The binder covers an acidic face of its target, where loops and strands bring several aspartates and glutamates together around an exposed phenylalanine, a valine and two prolines. The target is the ferredoxin subunit of a non-heme iron oxygenase from an unclassified Mesorhizobium, and proteins of this kind pass electrons to their oxygenase partner. The binder is an antibody Fv, with a heavy chain (HC) and a light chain (LC). Structures and outcomes alike are computed by a prediction model, not measured, and real binding may differ.

Target sequence: MANEKWVEAVGITDVPVDDVVRWDHEGLSYAIYRLGGDEFFASSNICTHEHAYLSEGFLEHGVIECPRHSGRFDVRTGDPLGAPVCDAVKIFPVKVENGSVFVQVEG

Starting Fv, heavy chain then light chain: VH: EVQLVESGGGLVQPGGSLRLSCAASGFTYTFYIMHWVRQAPGKGLEWVASIRTASGITSYADSVKGRFTISADTSKNTAYLQMNSLRAEDTAVYYCARKDKPLPDDGGIRKEYWGQGTLVTVSS VL: DIQMTQSPSSLSASVGDRVTITCRASQSIDNYLAWYQQKPGKAPKLLIYSASYLQSGVPSRFSGSRSGTDFTLTISSLQPEDFATYYCQQRDSYPYTFGQGTKVEIK

The predicted pose of the binder on its target:
């Protein structure tokens, strides 16, 4: 489809289990999450409430908490959870091939 | 230098109150998850309470619900455990523990920090 | 509450021995299990998180594994400094319960 682009982001071993890493690509910042041993997800790294990196937050049970405010987001859907009320964080499709995480970016 | 230091322990009678403090120094971030874990003399570890300082969400062990309150003052980089209606079975060393951002020279790996503990004795 | 049944309660072993300690959860906790080492008069030290991942600075002779609700801490070649009490902790759901502990004595 138009605007579909798969980019090799990080190796699967670059993402600690149950944690998140930052990946920058073409001037945008992404957060790449690993849930359990084998599930990977990606979102915009910028918290929708203010300029803070989600990759510096805390990931527990598939929920990322922004380090600068109480905003929490489901990493599978980007949906905000509870107060404060925030816009959803943009989610990007991922796939794992040949030991690397690929992210489908816009553009 | 990163440190967590508990204080406020001591001898108290049943039904009394104490407030424990966990003072943090050398940390870069004020948004974290703080835990209180206790250990009765000669016994194992027991999780007591947690607070997520960004959201203020708290959780408590059933044995302390309604009697203990965990809180944090991010401006002072300090967490607290207010303990009311103390019982003999609350006698323990109380540790605070914090999962936080790594220091810049640690390659970005998160670390878990523990204080040295403070003794609370509840006795007639 | 999730019960963590840890065994054995104590063991004696010689330097160089392979030591295993087990912990059984009363229900599924996925991989949300930590192993701690505690020496007398000291705070606990995290060894293993997410069932099988080594904390930074922990010697590679320590390893963790999972089979269903059974978790194992292994010390591949026991050293004199490994004399301590070991605890598992589930971090799947509150309350974050600990096992009863295993005291390892070196003979």
């Amino acid at each position: 489809m138009a605007n579909e682009k798969w980019v090799e982001a990080v190796g699967i071993t670059d993402v600690p289990v149950d944690d998140v890493v930052r990946w920058d690509h073409e001037g945008l910042s992404y957060a790449i999450y690993r849930l359990g041993g084998d599930e990977f997800f990606a979102s915009s790294n910028i918290c929708t409430h203010e300029h803070a990196y989600l990759s510096e937050g805390f990931l527990e049970h598939g929920v990322i908490e922004c380090p600068r405010h109480s905003g929490r987001f489901d990493v599978r859907t980007g949906d905000p959870l509870g107060a404060p009320v925030c816009d959803a964080v943009k989610i990007f499709p991922v796939k794992v091939e040949n030991g690397s995480v690929f992210v489908q970016v816009e553009g | 230098e990163v440190q967590l230091v508990e204080s406020g322990g001591g001898l108290v009678q049943p039904g009394g109150s104490l407030r424990l403090s966990c003072a943090a120094s050398g940390f870069t971030y004020t948004f974290y998850i703080m835990h209180w874990v206790r250990q009765a003399p000669g016994k194992g570890l027991e999780w007591v309470a947690s607070i997520r300082t960004a959201s203020g969400i708290t959780s408590y062990a059933d044995s302390v619900k309604g009697r203990f309150t965990i809180s944090a003052d991010t401006s002072k980089n300090t967490a607290y455990l207010q303990m009311n209606s103390l019982r003999a079975e609350d006698t323990a060393v109380y540790y605070c523990a914090r999962k936080d951002k790594p220091l810049p020279d640690d390659g970005g790996i998160r670390k878990e920090y523990w204080g040295q503990g403070t003794l609370v004795t509840v006795s007639s | 509450d999730i019960q963590m049944t840890q065994s054995p309660s104590s063991l004696s072993a010689s330097v160089g021995d392979r030591v295993t300690i087990t912990c059984r959860a009363s229900q599924s906790i996925d991989n949300y299990l930590a192993w701690y080492q505690q020496k007398p008069g000291k705070a606990p030290k995290l060894l293993i998180y997410s069932a099988s991942y080594l904390q930074s600075g922990v010697p590679s002779r320590f390893s963790g594994s999972r089979s269903g609700t059974d978790f194992t801490l292994t010390i591949s070649s026991l050293q004199p400094e490994d004399f301590a009490t070991y605890y598992c902790q589930q971090r799947d759901s509150y309350p974050y319960t600990f096992g009863q502990g295993t005291k390892v004595e070196i003979k």

Residues are numbered sequentially along each chain. In the starting model, HC R52 forms salt bridges with target E60 and E65, and HC R110 forms one with target D19. HC I33 packs against target F58, while HC F31 rests on target P67 and R68. On the other side, LC Y32 packs against target D18 and H61, LC S50 hydrogen-bonds to target D18, and LC Y53 covers target V17. LC R91 and D92 both hydrogen-bond to target H61 through their backbones. Each variant below is compared with the parent, the best design so far.

The first variant carries K to T at position 99 of HC, in CDR-H3. In the parent, K99 makes only light contact with target F58. The variant underperforms in silico, and the parent stays. The model finds no placement of the complex it trusts, so the new contacts can't be read. Threonine is shorter and uncharged, and the missing positive charge may matter beside so acidic a surface.

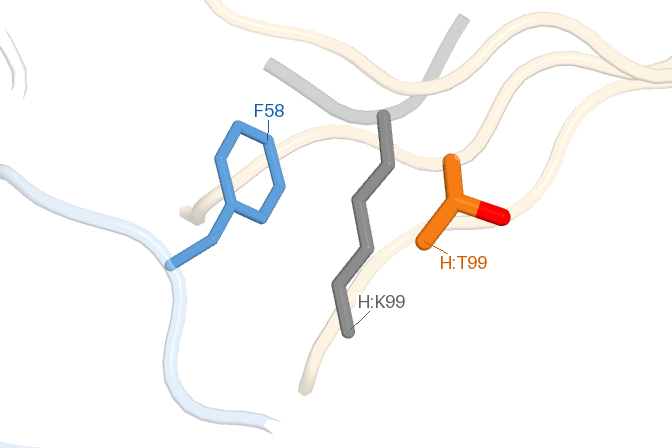
HC K to T at position 99, with the old side chain in gray, the new one in orange and target F58 in blue. Throughout, dashed lines are the polar contacts of just the one model drawn; the discussion ignores those that don't recur across predictions.

On the light chain, R91 in CDR-L3 reaches target H61 through a backbone hydrogen bond. The substitution is R to D at position 91. It is predicted to diminish binding, so R91 is kept. Again the modelled complex is too uncertain to interpret. Aspartate replaces a positive charge with a negative one, a likely handicap near the target's own acids.

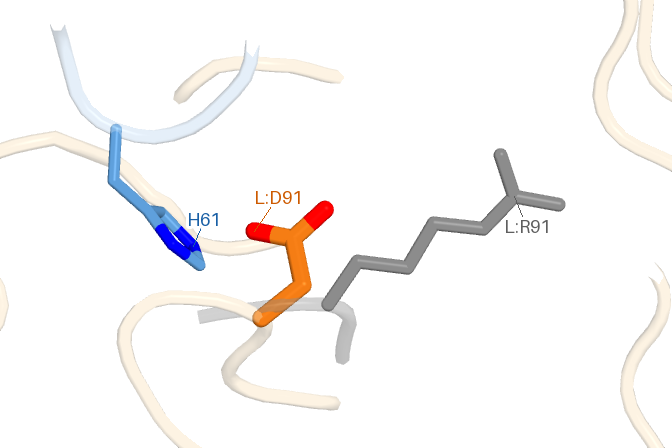
LC R to D at position 91, shown with target H61.

Position 99 of HC is also tried as K to M. The lysine being replaced still has only its loose contact with target F58. In silico, this variant underperforms the parent, which remains in place. No reliable pose emerges. Methionine is long and flexible like lysine but carries no charge, so the result fits the idea that the charge is useful here.

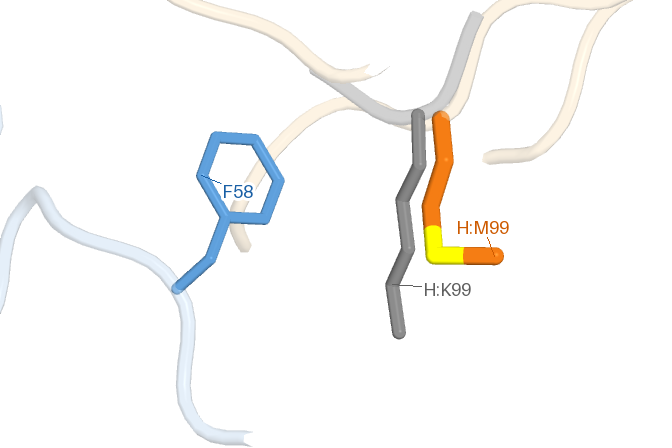
HC K to M at position 99, shown with target F58.

Further along CDR-H3, I109 has no steady contact with the target. The substitution is I to L at position 109 of HC. This variant outperforms the parent in silico and becomes the new parent. L109 now packs against target P16, and LC Y49 gains packing on target V17, although HC K101 gives up its contact with target E56. Leucine has the same size as isoleucine but a different branching, which may let it meet the proline better.

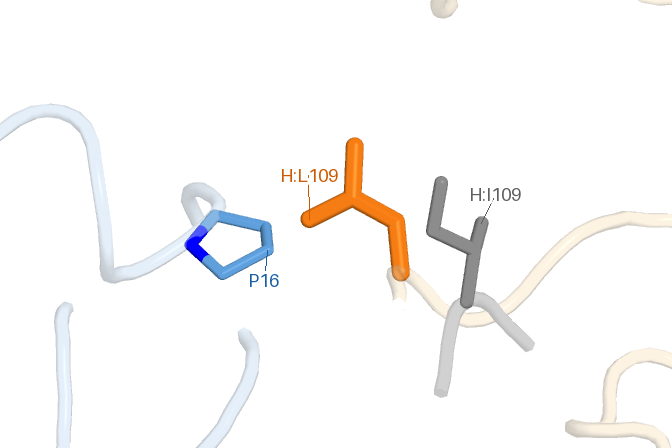
HC I to L at position 109, shown with target P16.

In CDR-H2, the small A54 lightly touches target E65, C66, P67 and S70. The variant changes A to K at position 54 of HC. Binding is predicted to diminish greatly, and the parent is unchanged. The model can't place the complex with confidence. Lysine could in principle attract E65, but it is much larger than alanine, and its bulk is the likelier problem.

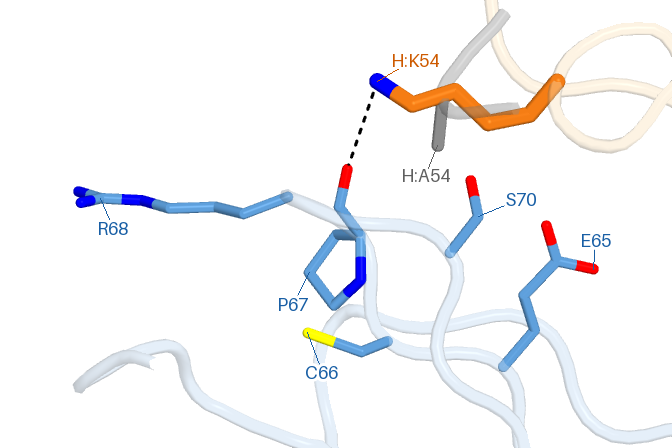
HC A to K at position 54, shown with target E65, C66, P67, R68 and S70.

The neighboring residue, S55, sits lightly against target E65 and S70. Here the substitution is S to V at position 55 of HC. The variant underperforms by a wide margin in silico, leaving the parent as it was. Its pose is not dependable enough to show what replaces the serine. Valine is bulkier and has no hydroxyl, a plausible drawback among polar neighbors.

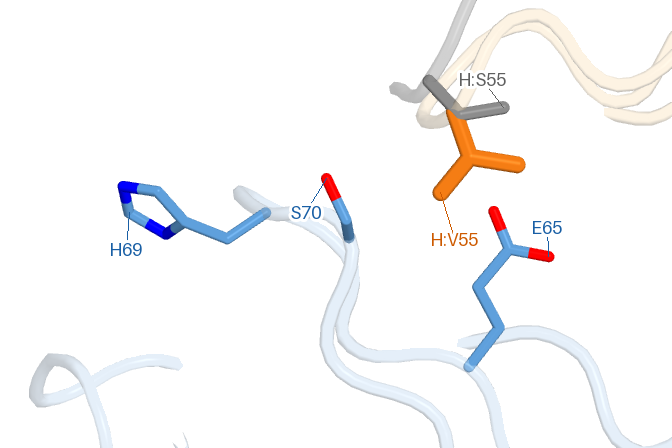
HC S to V at position 55, shown with target E65, H69 and S70.

In CDR-H1, Y32 packs against target F58. The variant carries Y to W at position 32 of HC. It is predicted to boost binding, and W32 is carried forward. The contacts do not explain why: W32 touches F58 only lightly, and the side chain of HC R110 loses a hydrogen bond to the backbone of target S55. The aromatic character is kept, but the source of the gain stays open.

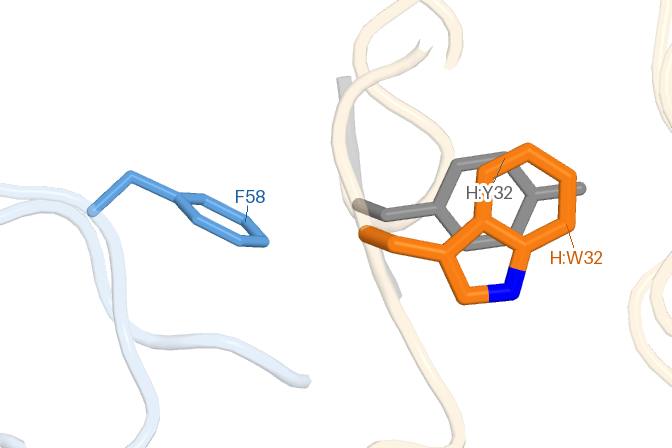
HC Y to W at position 32, shown with target F58.

One position along, I33 is packed against target F58. The substitution is I to M at position 33 of HC. The model predicts a large loss of binding, so I33 stays. M33 packs on target E60 instead of F58. Elsewhere, HC Y29 leaves target E56, HC A54 leaves target P67, and HC K99 loses the salt bridge to target D19 that it makes in the parent. Trading a greasy partner for a charged one probably suits methionine poorly.

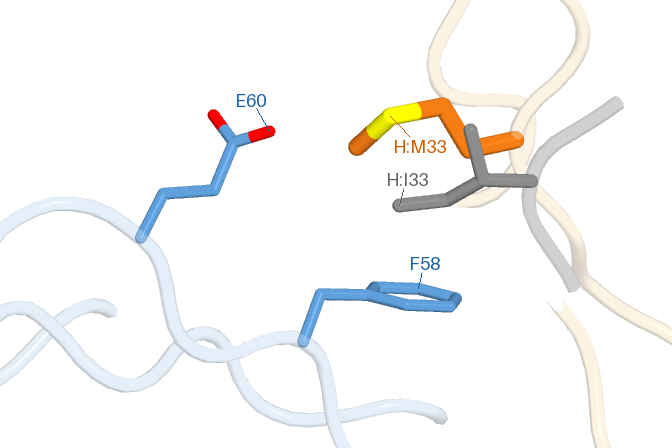
HC I to M at position 33, shown with target F58 and E60.

With L109 and W32 in place, A54 packs on target P67. The variant tests A to K at position 54 of HC in this new setting. In silico it falls far short of the parent, which is retained. As on the earlier parent, no trustworthy pose results. The size of lysine remains the simplest candidate for the cause.

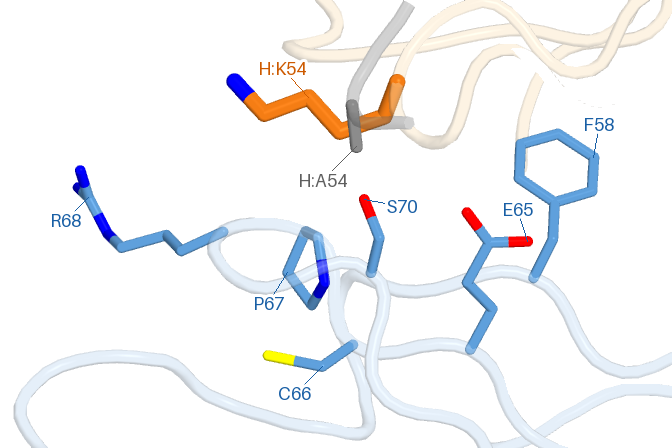
HC A to K at position 54 on the parent with L109 and W32, shown with target F58, E65, C66, P67, R68 and S70.

Back in CDR-L3, R91 still has its backbone hydrogen bond to target H61. The substitution is R to Q at position 91 of LC. This variant is predicted to diminish binding strongly, and the parent stands. Q91 keeps the same backbone bond, yet the heavy chain shifts its contacts. HC K101 gains a salt bridge to target D19 and packing on target E56, and HC S55 gains a backbone hydrogen bond to target E65. In exchange, HC K99 loses its salt bridge to D19, HC Y29 its contact with E56, and HC L109 its packing on P16. Glutamine is polar but neutral, so the lost positive charge may contribute, as it may have with aspartate.

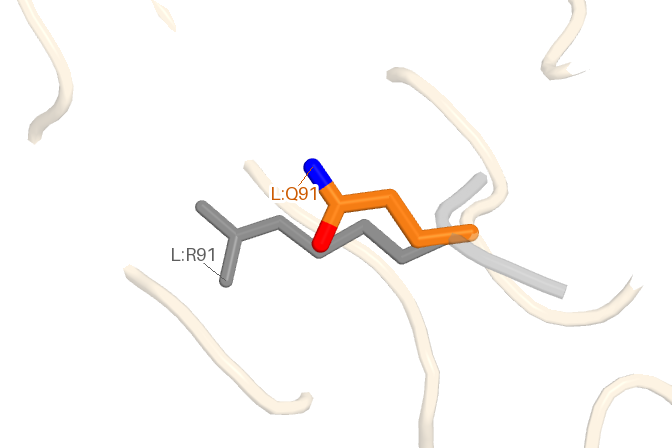
LC R to Q at position 91, with no target residue close enough to be drawn.

In CDR-L1, Y32 packs against target D18 and H61. The variant makes the change Y to L at position 32 of LC. It underperforms heavily in silico, and the tyrosine is kept. The predicted complex is too unsure to yield contacts. Leucine is greasy but lacks both the aromatic ring and the hydroxyl, which probably makes it a poorer neighbor for a histidine and an aspartate.

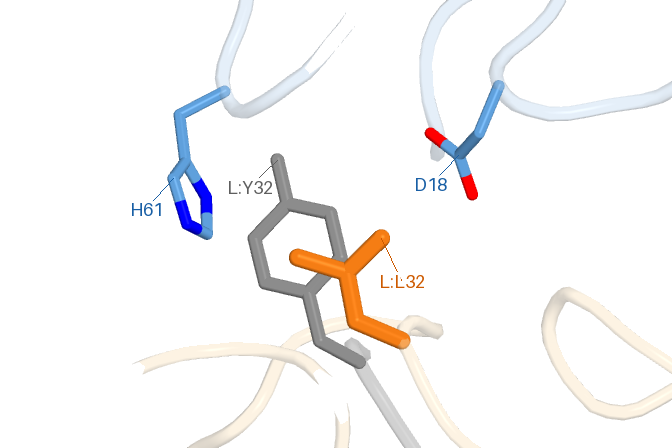
LC Y to L at position 32, shown with target D18 and H61.

A54 of HC, packed on target P67, is now replaced by an acid: A to D at position 54. Predicted binding drops sharply, and the parent does not change. No confident arrangement is found. Aspartate adds a negative charge near target E65, where repulsion is likely. Since lysine also does badly here, charge is unlikely to be the whole story.

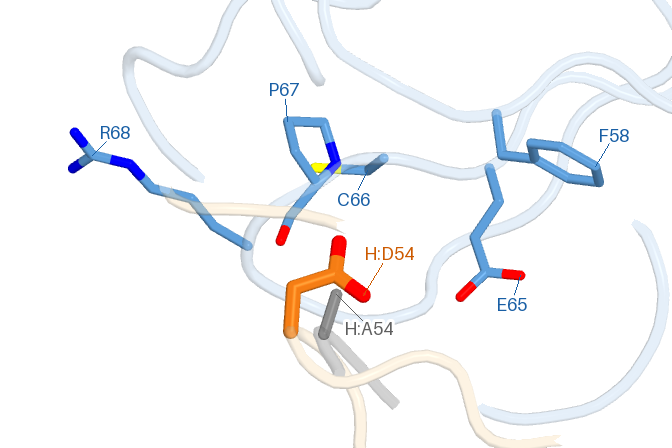
HC A to D at position 54, shown with target F58, E65, C66, P67 and R68.

K99 of HC makes a salt bridge with target D19 in the current parent. The substitution K to R at position 99 keeps the positive charge. Even so, the variant underperforms the parent in silico, and K99 remains. R99 loses the salt bridge and only brushes target F58, while LC Y53 drops a hydrogen bond to target D38. Arginine's bulkier head group may fit less well, so a positive charge alone does not seem to be enough.

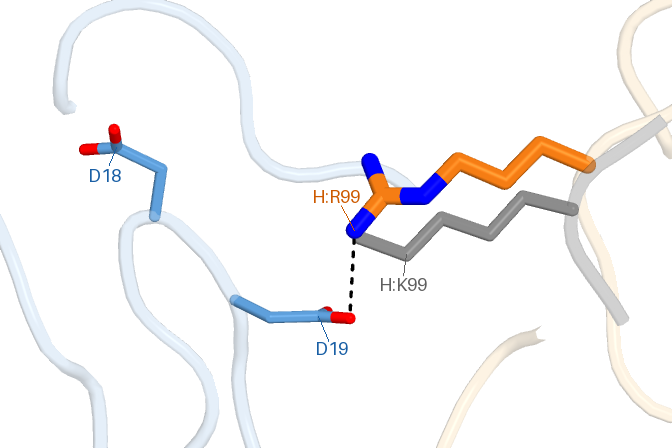
HC K to R at position 99, shown with target D18 and D19.

At position 54 of HC, where A54 packs on target P67, the next variant goes smaller, with A to G. It is predicted to diminish binding, and the alanine stays. G54 has only slight contact with P67. LC Y96 gains a hydrogen bond to target E60, but LC Y53 loses its bond to D38. Glycine has no side chain to offer the proline, which may account for part of the loss.

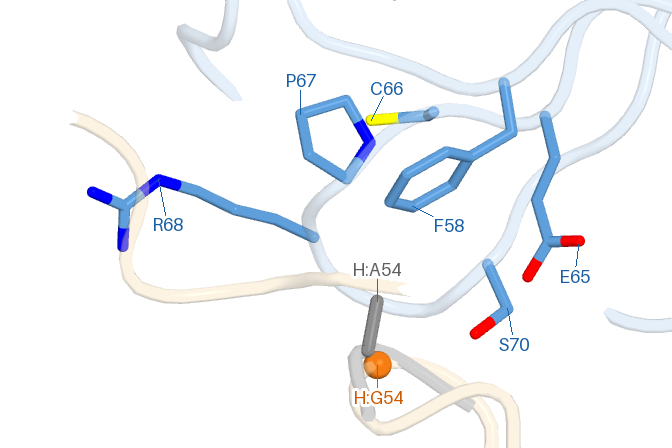
HC A to G at position 54, shown with target F58, E65, C66, P67, R68 and S70.

N31, in CDR-L1, grazes target G36 and G37. The variant carries N to Y at position 31 of LC. It outperforms the parent in silico and takes its place. The side chain of Y31 hydrogen-bonds to target D18 and to the backbone of target G36, and it packs on both residues. The bond between LC Y53 and target D38 is lost. A larger aromatic side chain with a hydroxyl can pack and hydrogen-bond at once, which probably outweighs that loss.

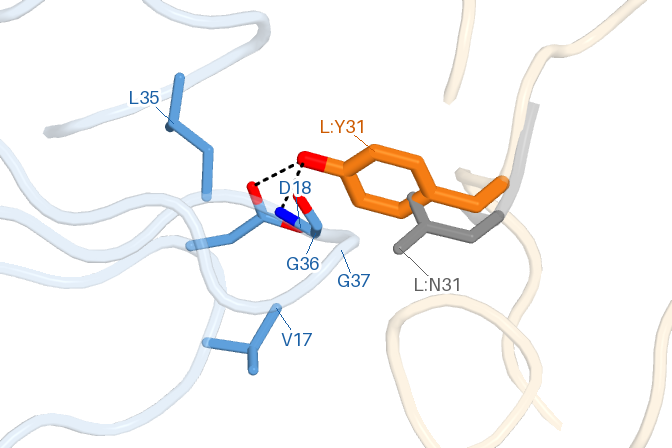
LC N to Y at position 31, shown with target V17, D18, L35, G36 and G37.

In the parent that now includes Y31, A54 of HC still packs on target P67. The substitution is A to K at position 54. The variant is predicted to diminish binding, though less drastically than lysine did on the earlier parents, and A54 is retained. This time the contacts are readable. K54 lies loosely near target E65, P67 and S70 and forms no salt bridge with E65. HC W32 gains packing on target G57, F58 and E65, but HC F31 leaves P67 and R68, and HC Y29 leaves E56. The longer side chain probably disturbs its neighbors.

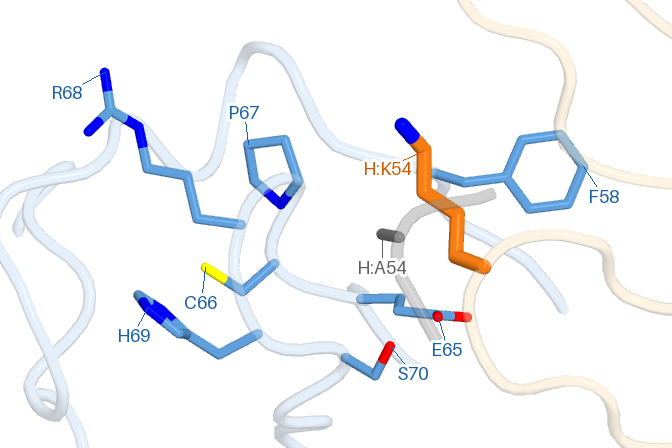
HC A to K at position 54 on the parent with LC Y31, shown with target F58, E65, C66, P67, R68, H69 and S70.

R52, also in CDR-H2, holds salt bridges to target E60 and E65. The variant replaces it through R to F at position 52 of HC. In silico it underperforms by a large margin, so the arginine is kept. The model gives no dependable pose. Phenylalanine can't form a salt bridge, and leaving two glutamates without their positive partner is a likely reason for the drop.

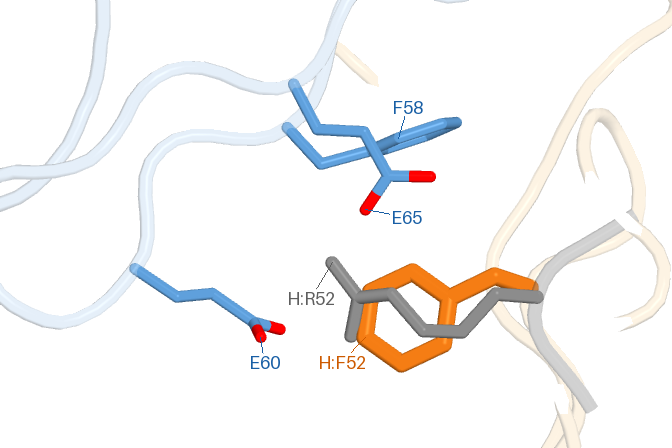
HC R to F at position 52, with the variant laid onto the parent's pose and target F58, E60 and E65 drawn.

K99 of HC, in its salt bridge with target D19, is tested once more as K to T at position 99. The variant is predicted to diminish binding, and the parent holds. T99 packs on target F58, and HC F31 joins it there. HC K101 picks up a salt bridge to D19 and a side-chain hydrogen bond to the backbone of target V20. Against this, HC R110 loses its own salt bridge to D19, HC F31 leaves R68, and HC Y29 leaves E56. Threonine can't replace lysine's charge, and the new contacts do not seem to make up for it.

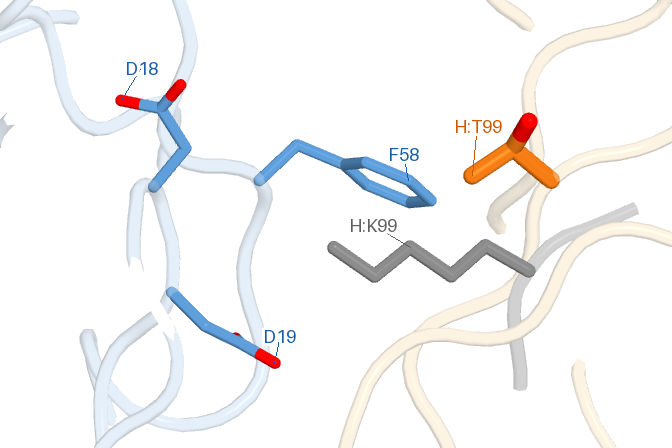
HC K to T at position 99 on the parent with LC Y31, shown with target D18, D19 and F58.

The best design therefore carries three substitutions: HC I to L at position 109, HC Y to W at position 32 and LC N to Y at position 31. It is predicted to bind far better than the starting Fv, with moderate confidence in the modelled interface.

Best design, heavy chain then light chain: VH: EVQLVESGGGLVQPGGSLRLSCAASGFTYTFWIMHWVRQAPGKGLEWVASIRTASGITSYADSVKGRFTISADTSKNTAYLQMNSLRAEDTAVYYCARKDKPLPDDGGLRKEYWGQGTLVTVSS VL: DIQMTQSPSSLSASVGDRVTITCRASQSIDYYLAWYQQKPGKAPKLLIYSASYLQSGVPSRFSGSRSGTDFTLTISSLQPEDFATYYCQQRDSYPYTFGQGTKVEIK

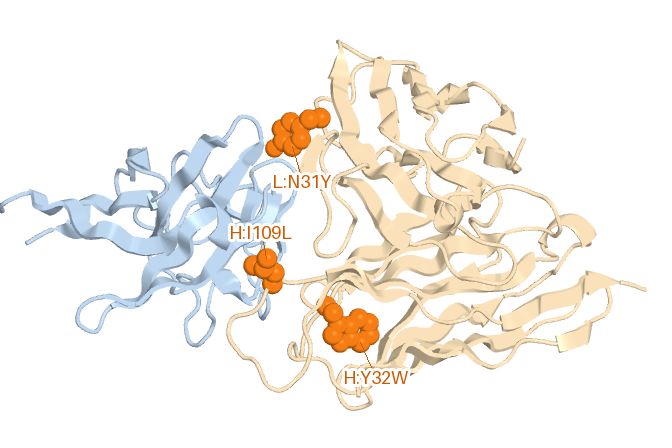
The whole complex, with the target in pale blue, the binder in pale orange, and HC W32, HC L109 and LC Y31 as orange spheres.

What this target seems to want, above all, is positive charge in the right places. The predictions favor arginine at HC 52, facing E60 and E65, though phenylalanine is the only alternative tried. They favor lysine at HC 99, near D19, over threonine, methionine and even arginine. HC R110 also bridges to D19, but no variant tests it directly. At LC 91, arginine is preferred to aspartate and glutamine, although its only listed contact is through the backbone.

Size matters just as much beside P67 and E65. Alanine at HC 54 is favored over smaller glycine and over larger lysine and aspartate, so both a gap and added bulk are best avoided there. Next to it, serine at HC 55 is favored over valine.

The greasy and aromatic positions are just as particular. Isoleucine at HC 33 suits F58 better than methionine does, and leucine at HC 109 finds P16. On the light chain, the predictions favor tyrosine at both 31 and 32, near D18, G36 and H61. Tryptophan at HC 32 is favored over tyrosine, for reasons the contacts leave unclear. Overall, the predictions advise against giving up positive charge near the acids, crowding HC 54, or swapping the light chain's tyrosine at 32 for a plain greasy residue.